The starting design is an 86-residue helical minibinder that rests its first two helices against the phosphocarrier protein of Salipaludibacillus. The structures described here are computed, and every change in binding is a prediction, with no measurement behind it.

Target: MKVQKVIQVKDPFSVPAILSFVHLCSQYASDVYMYKGTIAYNPKCVLGAVQVMILLKESDEVTLIAEGSDAEEALGHIEEFFLSSCSPPVLKES

Starting design: QSIKERIIELLQLLLDMLREREEAGEPISEELARQYMSVFYKLIDAARDNGMTDLARRMRRVARRIGSRDLKLIARRMLRIAEQYQ

Predicted structure:
């Protein structure tokens, strides 16, 4: 099964967020590919994830493709990760 | 978070990963070394693309002079340069 999402990045990820993303992707059996333009990176590897995320700038788009038996679940959680990490920080809540 | 702070955090991450690998006694294959070098050059480009031309030049000199034979030394020296860059 193959699923795809395009996500618009507002800010680059922090290093802790990159590491959390690698761990998230590594939980799924599906292959995951991050595309910036025509170049694909494997986010289950820290060096792969860093290479894409260094390149990301405000307004960049990243295409995420998951392929495997749990691909829908994988991309759903990845999208949730992007929403929680890529959303503009709500300036103080308190 | 500024681009400089992000470069510093990434360099620290790479250094920590290299230290952990050394402590585990895991060798660095030629392919893995190329991946580390690719990341170093992307950090150099990120600095240049964000207006830190002198920082990028100094980091590139380190990467060129040392090469892939001592990735940990590259990471450590680039980190020191970036930390002292105003």
């Amino acid at each position: 099964m193959k699923v795809q999402k395009v996500i618009q990045v507002k800010d680059p990820f922090s290093v802790p967020a990159i590491l959390s993303f690698v761990h998230l992707c590594s939980q799924y059996a599906s292959d995951v590919y991050m595309y910036k333009g025509t170049i694909a990176y494997n986010p289950k590897c820290v060096l792969g994830a860093v290479q894409v995320m260094i390149l990301l700038k405000e307004s960049d788009e990243v295409t995420l493709i998951a392929e495997g038996s749990d691909a829908e679940e994988a991309l759903g959680h990845i999208e949730e990760f992007f929403l929680s990490s890529c959303s503009p920080p709500v300036l103080k809540e308190s | 978070q500024s681009i400089k702070e992000r470069i510093i955090e990434l360099l620290q991450l790479l250094l920590d990963m290299l230290r952990e690998r050394e402590e585990a006694g895991e060798p660095i294959s030629e392919e893995l070394a190329r991946q580390y070098m690719s990341v170093f050059y992307k950090l150099i480009d990120a600095a240049r693309d964000n207006g830190m031309t002198d920082l990028a030049r100094r980091m590139r000199r380190v990467a060129r002079r040392i090469g892939s034979r001592d990735l940990k030394l590259i990471a450590r020296r680039m980190l020191r340069i970036a930390e002292q860059y105003q």

From binder helix 1, R6 lies against the target's P12 and hydrogen-bonds to the backbone of its F13. E9 meets target V15, L10 covers target V15, V50 and I54, L13 reaches target L19, and M17 rests on target V46 and L47. From helix 2, Y36 contacts target L47, S38 hydrogen-bonds to target Q51, and V39, K42 and L43 gather around target Q51 and I54. Each step makes replacements in the parent, the best design so far, and is judged against it.

The first step combines E9T, M17V and S38G, and the calculation strongly disfavors it. The variant cannot be placed reliably on the target, so the old contacts are the only guide. Valine has less reach than the methionine that spanned target V46 and L47, and glycine has no hydroxyl to offer target Q51.

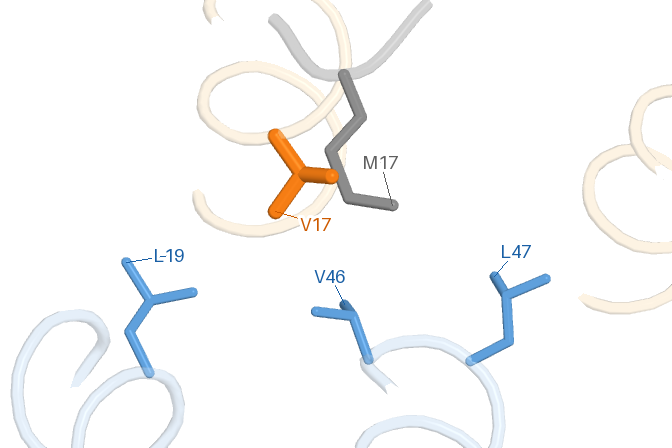
M17V beside target L19, V46 and L47, with the old side chain gray, the new one orange and the target's residues blue. The close-ups each come from a single predicted structure, whose polar contacts are dashed; the discussion ignores those that don't recur across predictions.

L13P, L14H and L43H are also heavily disfavored, with no dependable binding mode. Proline lacks the backbone NH that a helix needs and probably distorts helix 1. The histidines bring polar rings to where leucines grazed target L47 and lay against target I54.

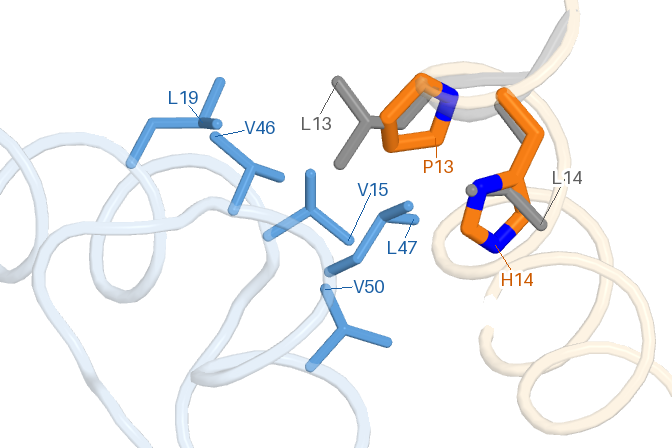
L13P and L14H laid onto the parent's pose, with target V15, L19, V46, L47 and V50.

Next come M17F and L32Y, which the calculation disfavors by a wide margin. Both residues sit near target L47, and the variant's placement is uncertain. Rigid rings may fit this edge less easily than flexible methionine and leucine do.

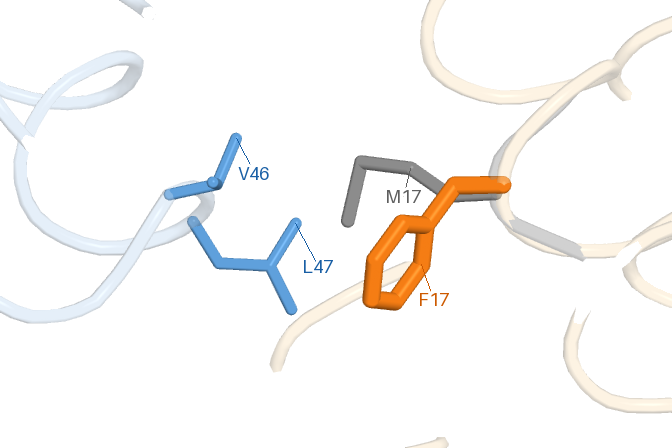
M17F laid onto the parent's pose, with target V46 and L47.

R6M with L13A and K42A is strongly disfavored and yields no trustworthy complex. Methionine cannot reproduce the arginine's hydrogen bond to the target backbone, while the alanines remove most of the side chains that reached target L19, Q51 and I54. Any of these losses could matter.

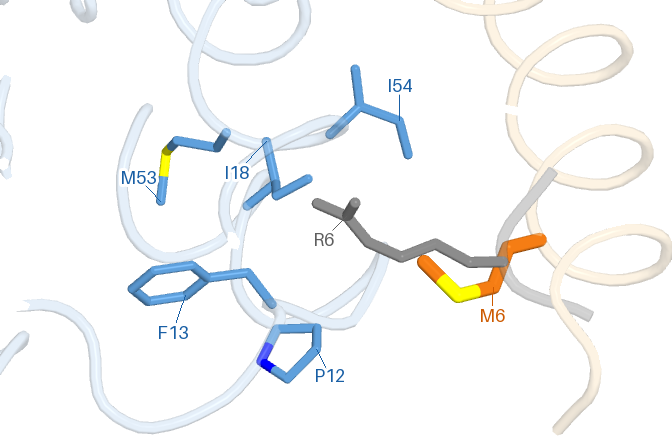
R6M with target P12, F13, I18, M53 and I54.

The combination of E9D, L13Y and L32V is disfavored. D9 still meets target V15, and Y13 adds target V46 to its contact with L19. However, V32 falls away from the target, binder L10 loses target V15, and binder M17 loses target V46 and L47. A residue can gain contact while the interface around it deteriorates.

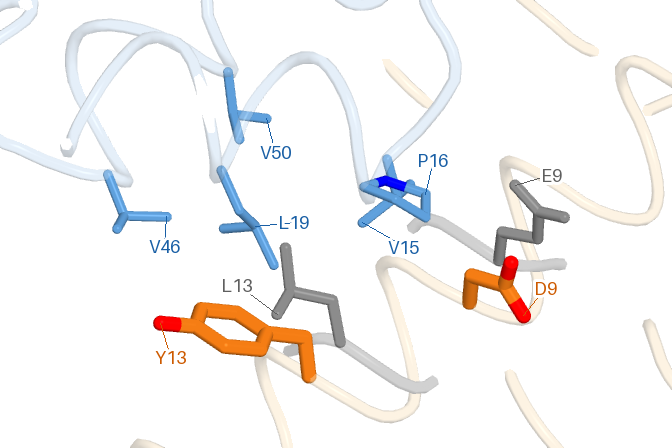
L13Y and E9D with target V15, P16, L19, V46 and V50.

Q35Y, V39L and K42W together are sharply disfavored. All three enlarge the face of helix 2 that meets target L47, Q51 and I54. Crowding is a plausible cause, though there is no reliable structure to confirm it.

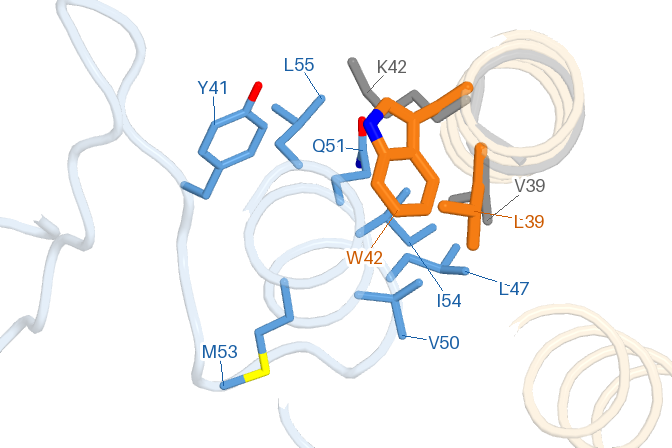
K42W and V39L laid onto the parent's pose, with target Y41, L47, V50, Q51, M53, I54 and L55.

The calculation strongly disfavors L10V, L32I and L43E, and leaves the docking unresolved. Valine shortens the side chain that covered target V15, V50 and I54. Glutamate puts a charge where leucine met target I54, and burying a charge without a partner is generally costly.

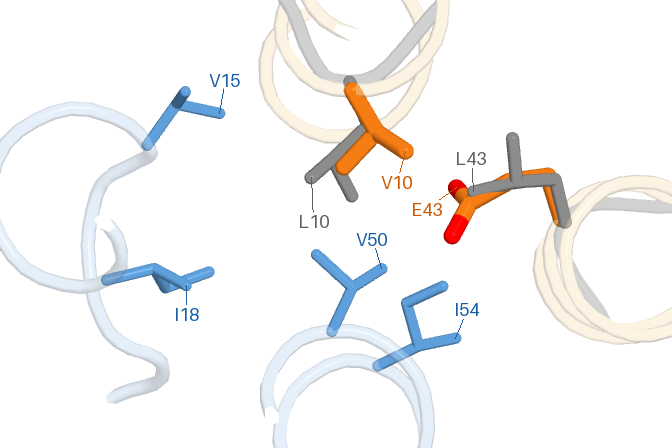
L10V and L43E laid onto the parent's pose, with target V15, I18, V50 and I54.

L43F with D49E is favored by the calculation. F43 keeps the contact with target I54 and extends to V50, whereas E49, further along helix 2, only brushes target L55. Binder I3 now meets target I54, R6 bonds to that residue's backbone, and V39 reaches target L47, although M17 loses target L47 and K42 loses target I54. The broader hydrophobic surface of phenylalanine is the likelier contributor, but neither replacement is tested alone. Both carry forward into the new parent.

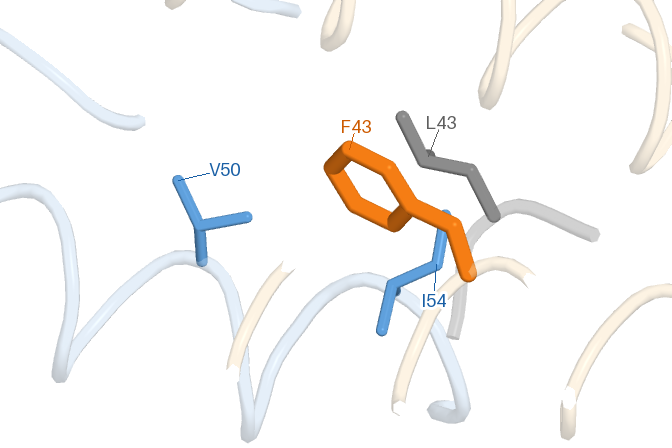
L43F with target V50 and I54.

M17E and N50S are disfavored. E17 stays against target V46 and gains a hydrogen bond to its backbone, while S50 gives up a faint contact with target K57. Binder L32 and K42 pick up contacts, but I3, R6 and L10 all lose theirs with target I54. The new bond apparently does not make up for helix 1 loosening there.

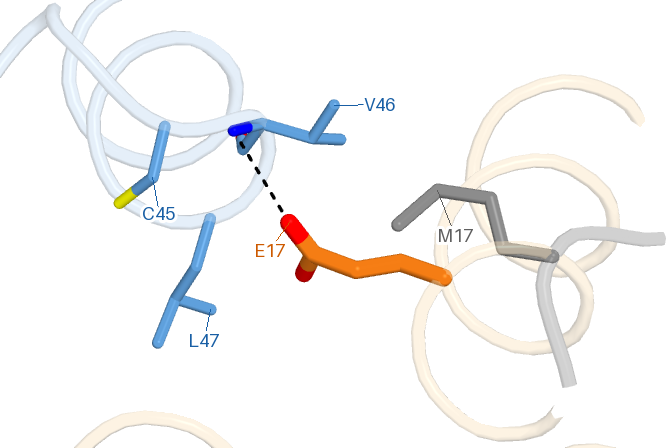
M17E with target C45, V46 and L47.

For R6L, L32V and Q35I, the calculation is strongly unfavorable and finds no convincing fit. Leucine cannot make the hydrogen bond from binder R6 to the backbone of target I54. Valine and isoleucine, both near target L47, branch close to the backbone and tend to suit helices less well than the residues they replace.

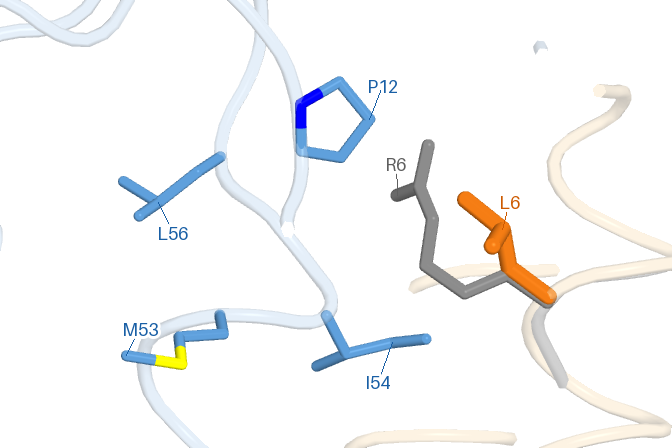
R6L laid onto the parent's pose, with target P12, M53, I54 and L56.

R6L, this time with Q35Y and V39L, is again heavily disfavored, and the pose is again uncertain. The arginine's hydrogen bond is forfeited as larger side chains arrive opposite target L47 and Q51. Each replacement has already appeared in a disfavored variant, so the repetition cannot single one out.

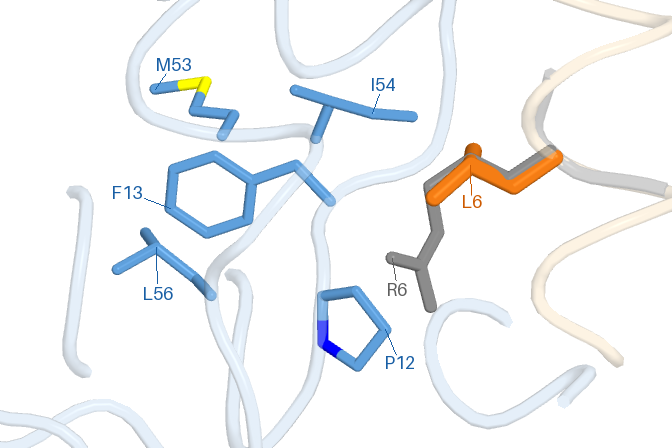
R6L laid onto the parent's pose, with target P12, F13, M53, I54 and L56.

The pair L14Y and L32Q is strongly disfavored. In the parent, L14 lies against target L47 and L32 skims it. No credible complex emerges, but a bulky phenol and a polar amide may be poorer neighbors for that hydrophobic side chain.

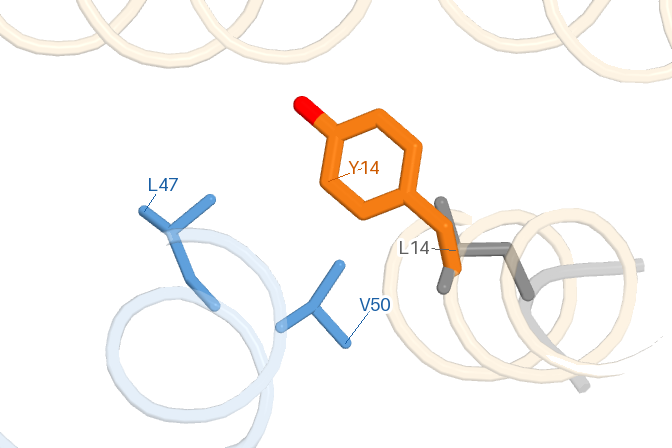
L14Y laid onto the parent's pose, with target L47 and V50.

L10Y, Q35E and V39A are strongly favored by the calculation. Y10 retains the leucine's contacts with target V15, V50 and I54, adds I18 and M53, and hydrogen-bonds to the backbone of target F13. Tyrosine seems well matched to this spot, with a ring for the hydrophobic side chains and a hydroxyl for the backbone beside them.

On helix 2, E35 only skims target L47 and Q51, and A39 keeps target Q51 while releasing L47, which may let the helix settle closer. Binder R6 moves its backbone bond from target I54 to M53, L13 gains target V46, and K42 loses a hydrogen bond to target Y41. The tyrosine is the most visible change, but the gain belongs to the three replacements together, and all pass into the parent.

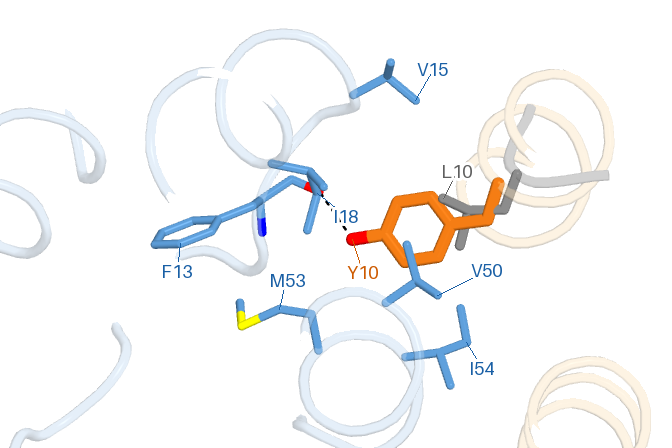
L10Y with target F13, V15, I18, V50, M53 and I54.

E35S, A39S and K42W are disfavored by a large margin. Position 35 remains peripheral. S39 forms a hydrogen bond to target Q51, but neighboring S38 loses its own, so the bond is merely exchanged. W42 keeps target Q51 and L55 and trades target Y41 for I39. These modest shifts do not fully explain so large a setback.

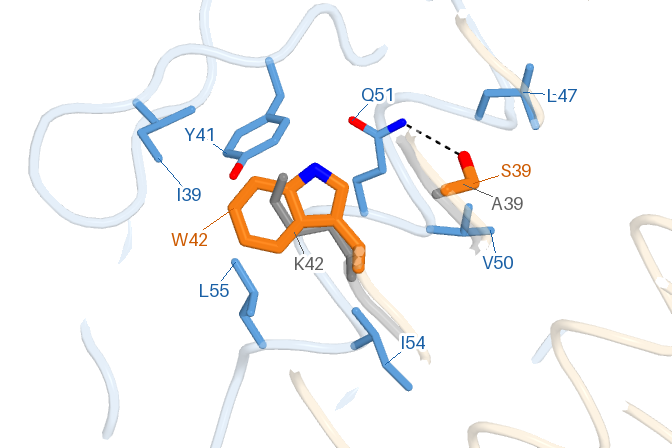
K42W and A39S with target I39, Y41, L47, V50, Q51, I54 and L55.

The calculation also strongly disfavors A39N with F43Q, for which no pose can be trusted. Asparagine needs more room beside target Q51 than alanine does. Glutamine replaces the ring covering target V50 and I54 with an amide, whose hydrogen-bonding needs those side chains cannot meet.

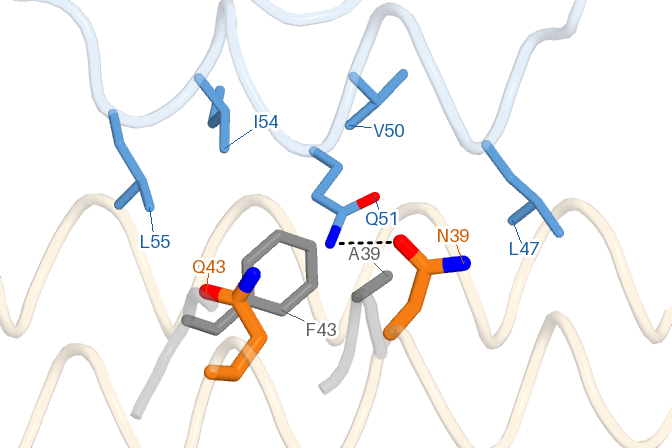
A39N and F43Q with target L47, V50, Q51, I54 and L55.

I7W, E9D and L73R are favored. W7 has only a light contact with target I54, weaker than the isoleucine's, D9 just grazes target V15, and R73 on helix 4 makes no lasting contact. Binder K42 regains target I54, while I3, L14 and F43 lose target I54, L47 and V50, respectively. The contacts do not account for the improvement. E9D also appeared in a disfavored variant, which shows how little a combination reveals about one member. This variant becomes the parent.

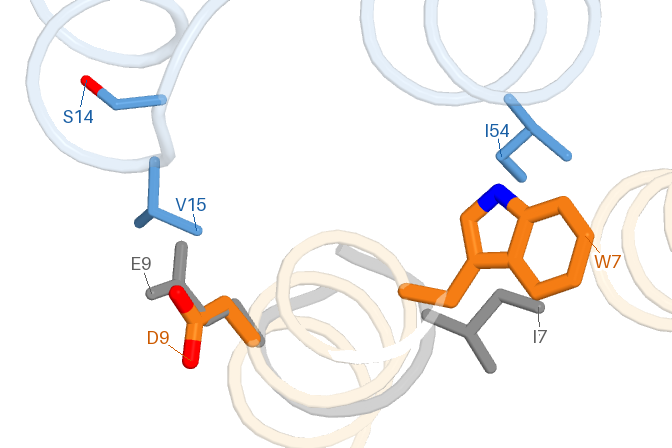
I7W and E9D with target S14, V15 and I54.

D9W, K42L and F43V are disfavored. Despite its size, W9 does no more than brush target V15, and V43 still meets target I54 with a smaller surface. L42 holds target Q51, I54 and L55 but loses the lysine's contact with target Y41 and its hydrogen bond to Q51. Lysine may suit this site because it offers both a long hydrocarbon stem and a polar tip.

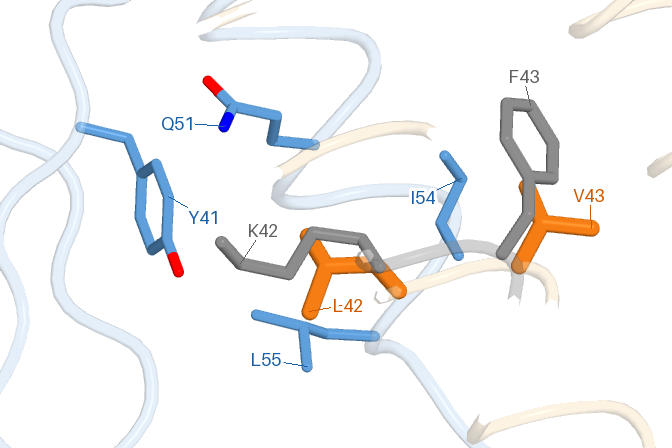
K42L and F43V with target Y41, Q51, I54 and L55.

F43K, L79I and I81E are strongly disfavored, leaving the binder without a well-defined position. Lysine introduces a charge where phenylalanine lay against target I54. Positions 79 and 81 on helix 4 have no sustained target contact in the parent, so any effect from them probably acts through the binder's fold.

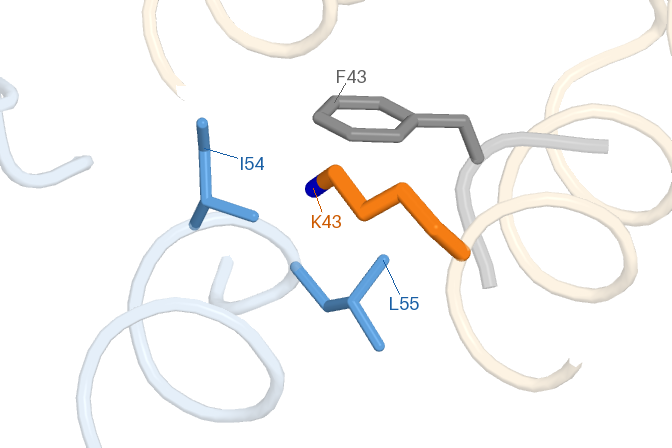
F43K with target I54 and L55.

The best design overall therefore carries I7W, E9D, L10Y, Q35E, V39A, L43F, D49E and L73R. The calculation strongly favors it over the start and models its interface with confidence.

Final design: QSIKERWIDYLQLLLDMLREREEAGEPISEELAREYMSAFYKFIDAARENGMTDLARRMRRVARRIGSRDLKRIARRMLRIAEQYQ

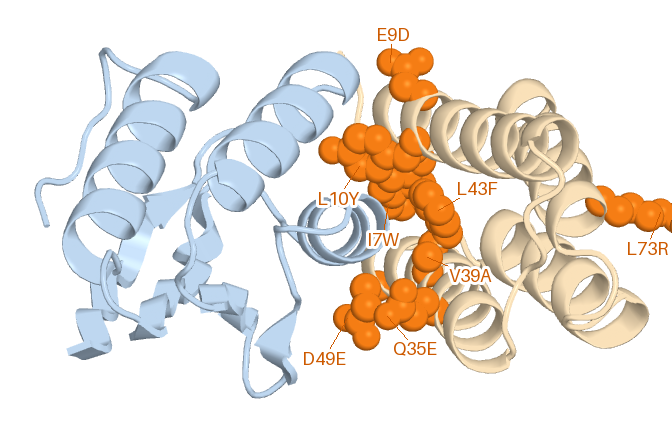
The final complex, with the target pale blue, the binder pale orange and the side chains that differ from the start shown as orange spheres.

For this target, the predictions favor hydrophobic coverage of its V15, I18, V50, M53 and I54, with hydrogen bonds at the margins. They favor tyrosine at binder position 10, spanning that patch and bonding to the backbone of target F13, and phenylalanine at 43 against target I54. On helix 2, they favor a small alanine at 39, flanked by S38 and K42, which both bond to target Q51. Binder R6 against target P12, L13 and M17 against target V46, and Y36 against target L47 complete the modelled interface.

The predictions discourage polar or charged side chains at 43, anything larger than valine at 39, proline within helix 1, and exchanging R6 or K42 for a nonpolar residue. Variants that alter the leucines at 13, 14 and 32 or the methionine at 17 are consistently disfavored as well. Because every replacement comes with others, these preferences are inferences from combinations, and they are firmest where several variants agree.